The starting design is a nanobody of 116 residues, modelled against an HxlR family transcriptional regulator from Flavobacteriaceae. All structures and binding effects described here are computed, and none is an experimental finding.

Target sequence: MSLIGTKWKPLILFHLLEGGLRSGVLQKKILGISNKMFTQTVRELEKDGLITRTVFPVVPPKVEYRLSPRGKSLEAILRSLDKWGLEDCKK

Starting nanobody: QVQLVESGGGLVRTGGSLRLSCAASGSISSINGIKWYRQAPGLQREWIATIYSEGEVTYASSVEGRFTGSRENEETVYLYLNNLEPEDTAVYYCEVLDDDDDEIYWGQGTQVTVSS

Backbone model:
């Protein structure tokens, strides 16, 4: 278990509170996350039922992540973590 | 390249309603939709709503049930502000992430003032 891997889920969820984001844009908002870790984390969040993934039929194809209803239910917790310093705790 | 223009702000009494609009005046492509934010004096900017390209709307919990977003077309969205309270007084901005250059564009804002 890695503390770094543990912190990525709430950071991704926090950045999706304001609406869906394309995968590349979402990744750029998470300072220090690797491509491998980002891909793994969004797959886990999707499996957990906290986010949904949509592939848009454009050229080139674009992937967007949004909070599911269950993920949206975490808003108060996620905003409390940010107030407590979630952004400050990331390396 | 992308310009956003908000309009529809004004002075209204508590309990009143306003319709804000946000119009893009350039060519844009955004699958993340157009977002509304507001900023009261001395406070940080607050996200209010996202109006997606397919018409779905999501809201911040602070305004859900009172504010309604809608999309007229790919370049124009509305935000209906109902049951306004003095704490809703702020400059309201729209924002878009342009898919072509991955840049965020903001409008100049429209002032909403709610008097008691």
């Amino acid at each position: 278990m890695s503390l770094i891997g543990t912190k990525w889920k709430p950071l991704i969820l926090f950045h999706l509170l304001e609406g869906g984001l394309r995968s590349g844009v979402l990744q750029k908002k998470i300072l220090g996350i690797s491509n491998k870790m980002f891909t793994q984390t969004v797959r886990e969040l999707e499996k957990d039922g906290l986010i949904t993934r949509t592939v848009f039929p454009v050229v080139p194809p674009k992937v967007e992540y949004r909070l599911s209803p269950r993920g949206k239910s975490l808003e108060a917790i996620l905003r409390s973590l940010d107030k407590w310093g979630l952004e400050d705790c990331k390396k | 390249q992308v310009q956003l223009v908000e309009s529809g702000g004004g002075l209204v009494r508590t309990g009143g309603s306003l319709r804000l609009s946000c119009a893009a005046s350039g060519s844009i492509s955004s699958i993340n939709g157009i977002k509304w934010y507001r900023q009261a004096p001395g406070l940080q900017r607050e996200w209010i709503a996202t109006i997606y390209s397919e018409g779905e709307v999501t809201y911040a919990s602070s305004v859900e049930g009172r504010f309604t977003g809608s999309r007229e077309n790919e370049e124009t969205v509305y935000l209906y502000l109902n049951n306004l309270e003095p704490e809703d007084t702020a400059v309201y901005y729209c924002e878009v992430l342009d898919d072509d250059d991955d840049e965020i564009y903001w409008g100049q804002g429209t002032q909403v003032t709610v008097s008691s």

Numbering runs sequentially along each chain and follows no antibody scheme. The nanobody sits across the target's E18 to R22 loop and the neighbouring strands. Framework residues Y37 and W47 pack against target E18, and both join T50 of CDR2 in hydrogen bonding to it. Also in CDR2, Y52 hydrogen bonds to the backbone of target G20 and lies against target R66, with which the binder's E54 and E56 form salt bridges.

In CDR1, I31 rests on target F56 and K62, while N32 touches target L21 and hydrogen bonds to G20 and E64. In CDR3, L97 meets target V25, and D99 and D102 pair with target R22. This design is the first baseline, and each variant is built on the baseline of the moment and compared with it.

## Positions 30, 54 and 97

With S to G at position 30, E to D at position 54 and L to E at position 97, the variant is a weaker predicted binder than the baseline. No reliable pose emerges. Binder S30 has no steady contact to lose, but the other replacements shorten the acid that reaches target R66 and put a charge where leucine meets the hydrophobic target V25. Either could be costly, and the baseline stands.

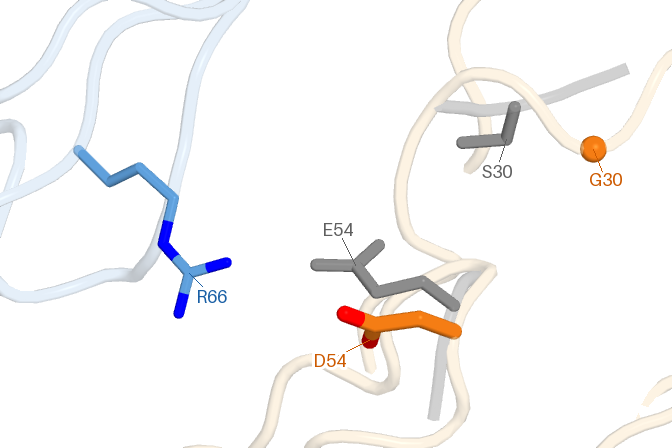
E to D at 54 and S to G at 30 near target R66, with old side chains gray, new ones orange and target residues blue. Only one of the repeated predictions is pictured each time, with dashes for its possible hydrogen bonds; only those that persist from model to model count as bonds in the text.

## Position 33

The modelled interface after G to I at position 33 is plausibly more stable. The glycine makes no lasting contact, whereas isoleucine packs against target E64, although binder W47 loses touch with target L17. The branched side chain probably fills empty space and may also stiffen CDR1. This variant becomes the baseline.

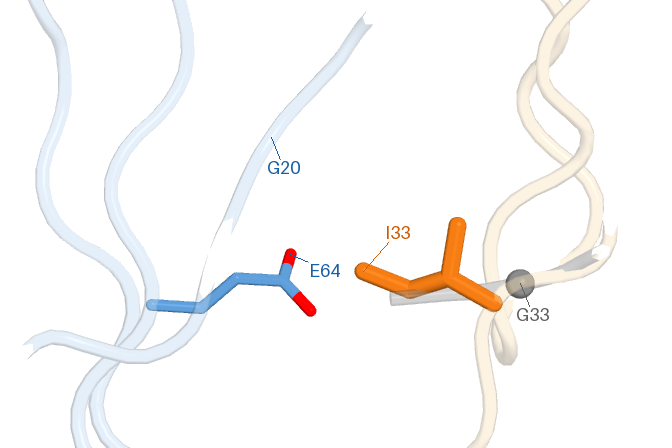
G to I at 33, with target G20 and E64.

## Position 50

Replacing T with N at position 50 gives a far looser predicted binder, with no dependable pose. Binder T50 hydrogen bonds to the backbone of target E18 and fits against G19. Asparagine can also hydrogen bond, but its longer, unbranched reach from the backbone probably suits this close approach poorly. Threonine stays.

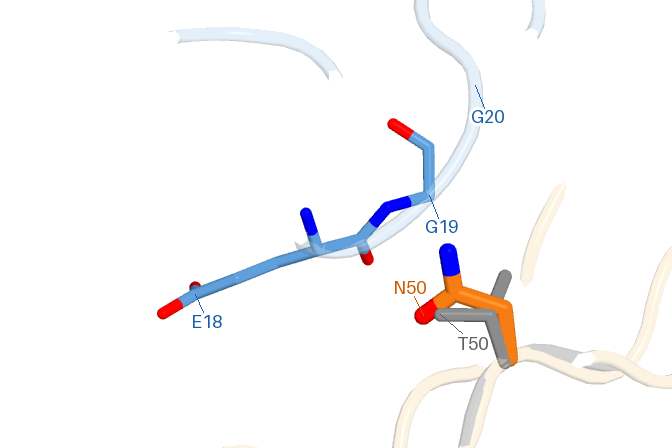
T to N at 50, laid onto the earlier pose, with target E18, G19 and G20.

## Positions 33 and 52

Given I to R at position 33 and Y to W at position 52, predicted binding drops sharply. The model cannot place this variant with confidence. In the baseline, I33 packs on target E64, and Y52 lies against target G20 and R66 while bonding to the G20 backbone. Both new residues are larger and may crowd the target loop, though their effects cannot be separated. Neither is kept.

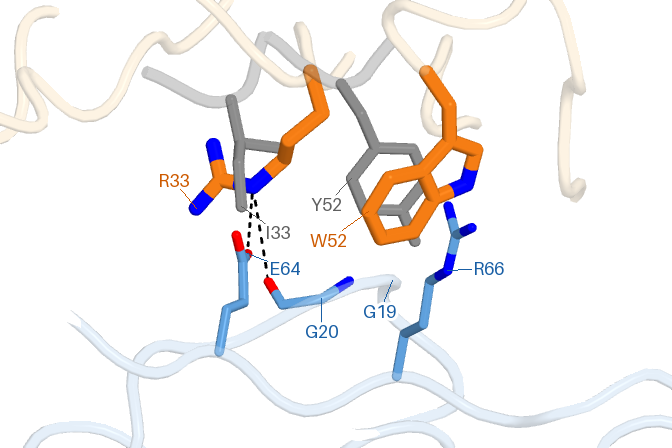
Y to W at 52 and I to R at 33, with target G19, G20, E64 and R66.

## Arginine at position 52

The variant with Y to R at position 52 is predicted to be a much weaker binder. Again there is no reliable pose. Arginine removes the ring that covers target G20 and brings a positive charge beside target R66, so repulsion is a likely contributor. The baseline is unchanged.

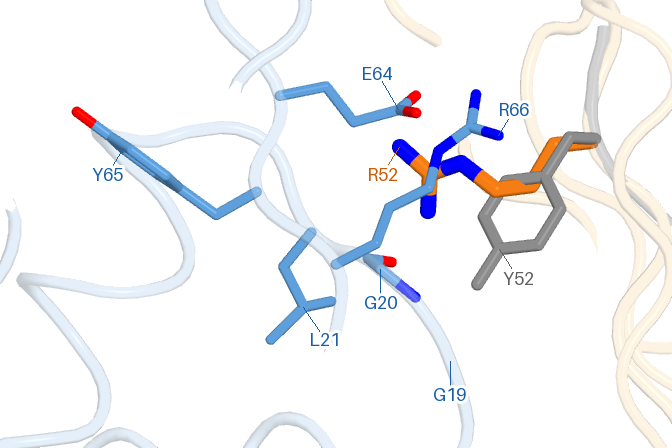
Y to R at 52, laid onto the earlier pose, with target G20, E64, R66 and their neighbours.

## Position 54

After E to K at position 54, the modelled interface is plausibly less stable. The binder's glutamate forms a salt bridge with target R66, while lysine finds no steady partner. Reversing the charge presumably turns an attraction into a repulsion, and the replacement is dropped.

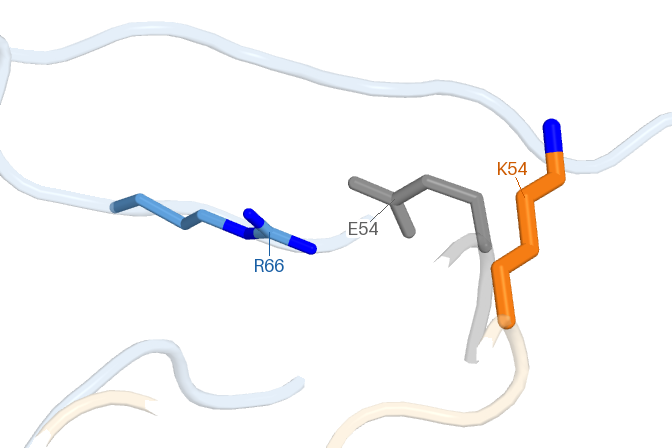
E to K at 54, with target R66.

## Position 35

With K to R at position 35, the result is a looser predicted binder. Binder K35 hydrogen bonds to the backbone of target E18, and arginine extends this bonding to G19 and G20. Meanwhile binder I31 comes away from target F56. The larger group may shift CDR1 enough to outweigh the added hydrogen bonds, and lysine is retained.

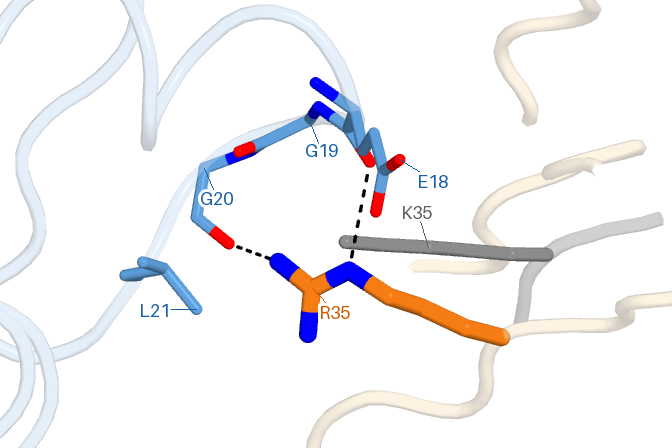
K to R at 35, with target E18 to L21.

## Positions 54 and 99

Predicted binding falls steeply with E to R at position 54 and D to G at position 99. No convincing pose remains. The replacements remove the acids that pair with target R66 and R22 respectively, and the first puts a like charge in its place. Lost charge complementarity is the likely cause, and neither replacement goes forward.

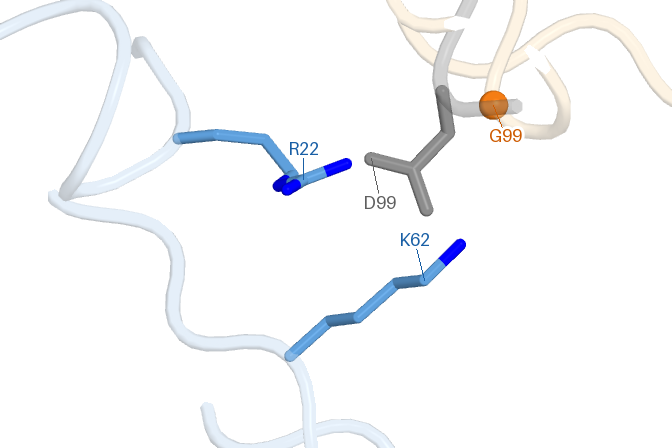
D to G at 99, laid onto the earlier pose, with target R22 and K62.

## Positions 52 and 59

Combining Y to H at position 52 with Y to P at position 59 yields a weaker predicted binder. Histidine keeps the hydrogen bond to target G20 and the contact with R66, but no longer packs on G20. Proline, like the tyrosine it replaces, only grazes target K72, though it could distort the binder's backbone. Binder I33 gains target L21, and S53 and E54 reach target F56, while the E54 salt bridge to R66 breaks. Either replacement could be responsible, and the baseline holds.

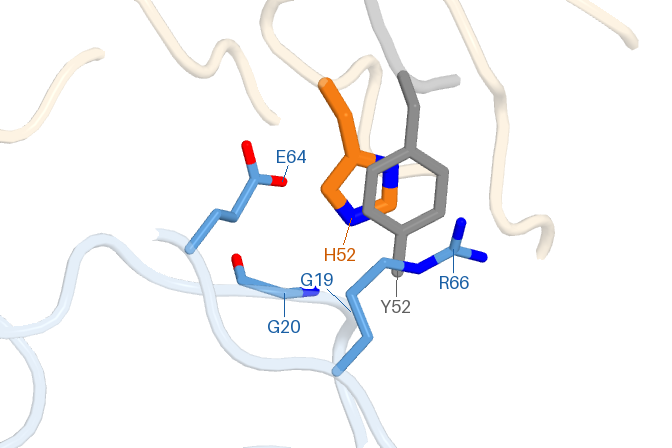
Y to H at 52, with target G19, G20, E64 and R66.

## Serine at position 52

The interface after Y to S at position 52 is predicted to be far less stable, and no pose is well defined. Serine keeps a hydroxyl but is probably too short to span target G20 and R66 as tyrosine does. The position appears to need some bulk, and serine is set aside.

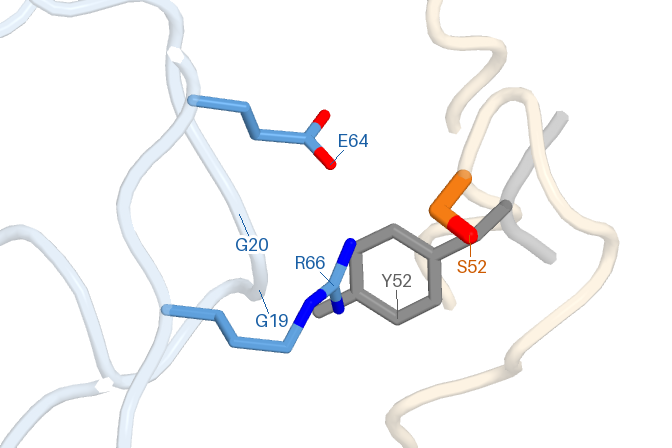
Y to S at 52, with target G19, G20, E64 and R66.

## Positions 31 and 33

Replacing I with A at position 31 and I with D at position 33 gives a looser predicted binder. The isoleucines pack on target F56 and E64 respectively, but neither successor holds a contact, and the nanobody adopts a different pose. Alanine offers little hydrophobic surface, and aspartate would face the like-charged target E64. Both isoleucines remain for the next variant.

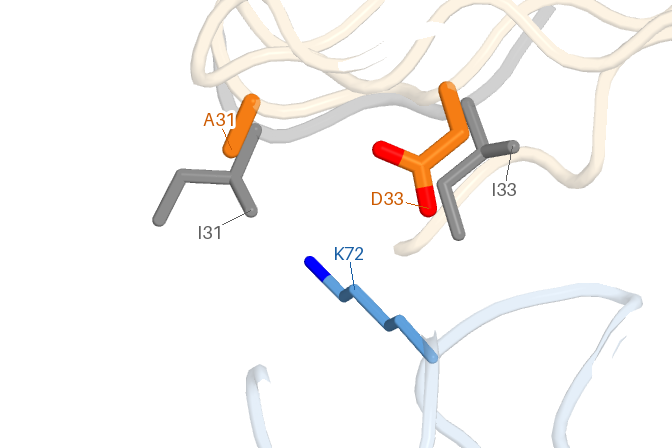
I to A at 31 and I to D at 33, with the old binder laid onto the new pose and target K72 drawn.

## Positions 31 and 58

Given I to L at position 31 and T to D at position 58, predicted binding rises. Leucine keeps the contact with target F56, reaches target V58 and makes a backbone hydrogen bond with target R22. Binder T58 has no steady partner, whereas aspartate forms a salt bridge with target K72. These gains appear to outweigh the loss of binder I33's packing on target E64. The pair enters the baseline, with the credit undivided.

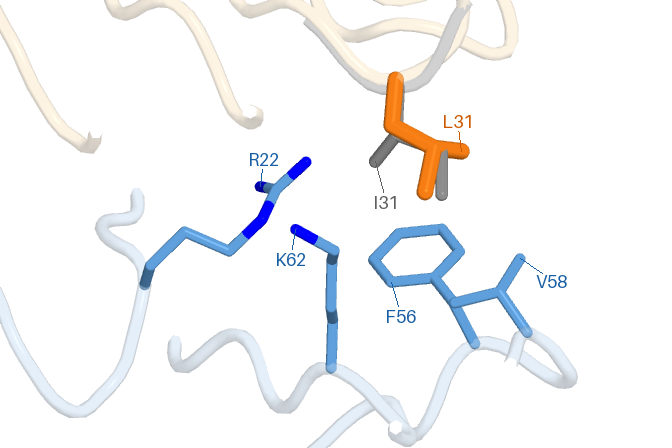
I to L at 31, with target R22, F56, V58 and K62.

## Positions 31, 33 and 99

The variant with L to Y at position 31, I to T at position 33 and D to W at position 99 is a weaker predicted binder. Tyrosine still covers target F56 and V58 but lacks the backbone bond to R22. Binder I33 now rests on target R22, whereas threonine only brushes E64. Tryptophan spreads over target R22, F56, K62 and E64, giving up the aspartate's salt bridges to R22 and K62, although binder D102 picks up R22. The added packing may not repay these losses, and none of the three is carried forward.

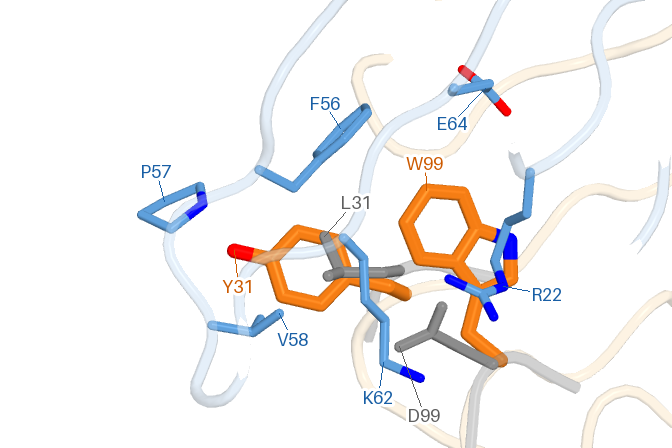
D to W at 99 and L to Y at 31, with target R22, F56, V58, K62 and E64.

## Positions 29, 31 and 52

After S to D at position 29, L to Y at position 31 and Y to M at position 52, the modelled interface is plausibly more stable. Position 29, previously unengaged, forms a salt bridge with target K62 as binder D99 releases it. Binder Y31 keeps the leucine's contacts with target R22, F56 and V58 and adds K62. Methionine gives up the hydrogen bond to target G20 but packs on G20, E64 and R66, perhaps helped by its flexibility.

Nearby, binder I33 settles on target L21 and E64 and binder S53 on target F56, while binder E54 loses its salt bridge to R66. No single replacement can be credited, and all three join the baseline.

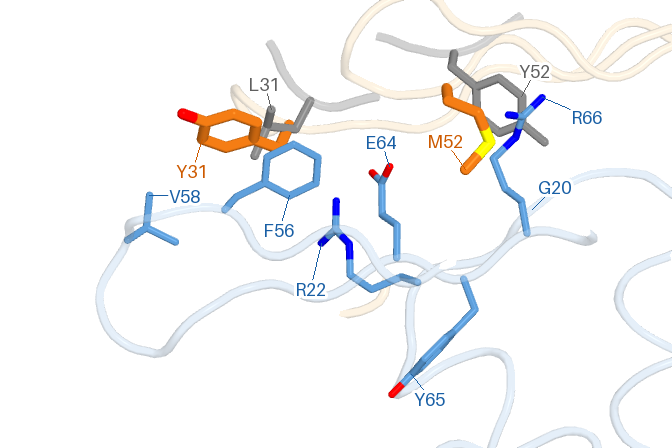
L to Y at 31 and Y to M at 52, with target G20, R22, F56, V58, E64 and R66.

## Positions 31, 52 and 54

With Y to L at position 31, M to Y at position 52 and E to D at position 54, the nanobody is a far looser predicted binder. Leucine loses target R22 and K62. Tyrosine restores the hydrogen bond to target G20, and binder D54 and E56 both pair with target R66. However, binder positions 53 and 54 leave target F56, S53 loses its hydrogen bond to E64, and D58 lifts off G19. The recovered polar contacts apparently do not compensate, so the baseline stands.

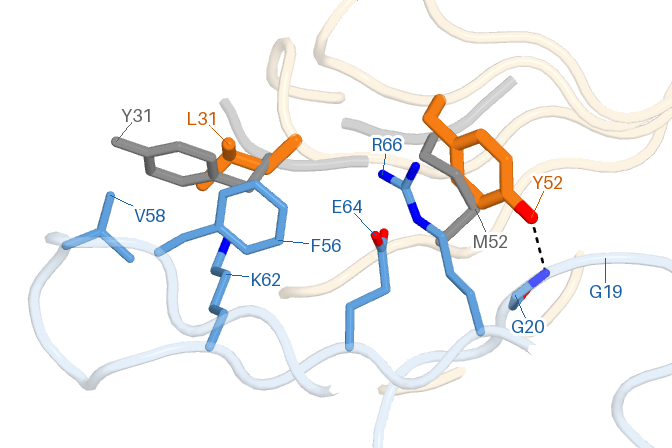
M to Y at 52 and Y to L at 31, with target G20, F56, V58, K62, E64 and R66.

## Positions 31, 33 and 52

Predicted binding drops sharply with Y to L at position 31, I to Q at position 33 and M to Y at position 52. Leucine keeps the packing at 31 but not the backbone bond to target R22. Glutamine trades packing on target L21 and E64 for hydrogen bonds to G20 and E64, while tyrosine bonds to G20 and packs only on R66. Binder Y37 gains target E18, but S53 and E54 again leave target F56, and S53 loses E64. Exchanging packing for hydrogen bonds seems unfavourable here, and the variant is discarded.

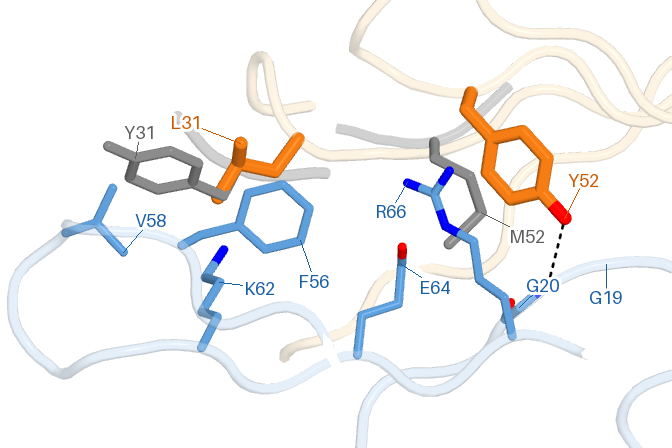
M to Y at 52 and Y to L at 31, with target G19, G20, F56, V58, K62 and E64.

## Positions 31 and 58 revisited

The variant with Y to L at position 31 and D to G at position 58 is a much weaker predicted binder. Leucine retains target R22, F56 and V58 but loses K62. In the baseline, binder D58 touches target G19, hydrogen bonds to the G20 backbone and forms salt bridges with R66 and K72. Glycine does none of this, and binder M52 also loses target R66. Removing the aspartate is plausibly the larger cost, though it is not tested alone. The baseline is retained.

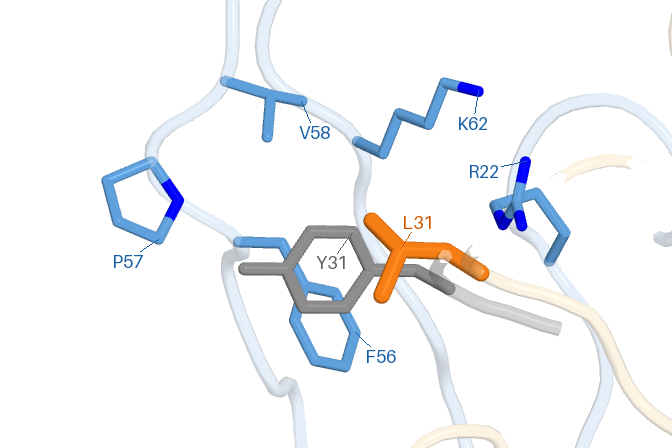
Y to L at 31, with target R22, F56, P57, V58 and K62.

## The resulting design

The best design overall carries S to D at position 29, I to Y at 31, G to I at 33, Y to M at 52 and T to D at 58. It is predicted to bind far better than the start, with a confidently modelled interface.

Final nanobody: QVQLVESGGGLVRTGGSLRLSCAASGSIDSYNIIKWYRQAPGLQREWIATIMSEGEVDYASSVEGRFTGSRENEETVYLYLNNLEPEDTAVYYCEVLDDDDDEIYWGQGTQVTVSS

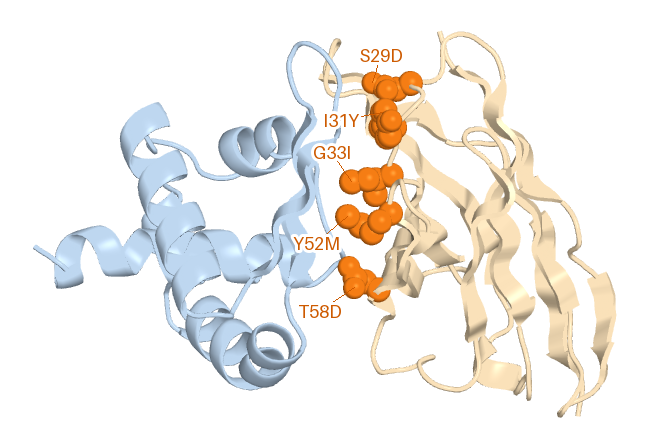
The whole final complex, with the target pale blue, the binder pale orange and the side chains that differ from the start as orange spheres.

The predictions favor a binder that fits closely around the target's E18 to G20 backbone, using K35, W47 and T50. Beside these, they favor a large aromatic at 31 over target F56, V58 and K62, a hydrophobic residue at 33 against L21 and E64, and a substantial, uncharged side chain at 52 between G20 and R66. Binder S53 and E54 complete the cover of target F56, and L97 meets V25.

The surrounding basic residues of the target call for acids: binder D29 for K62, D58 for R66 and K72, D99 for R22 and D102 for K28. Several of these preferences rest on combined replacements and are correspondingly less certain. The predictions disfavor positive charge at 52 or 54, serine at 52, asparagine at 50, arginine at 35, and extra hydrogen bonds gained at the expense of packing on target F56.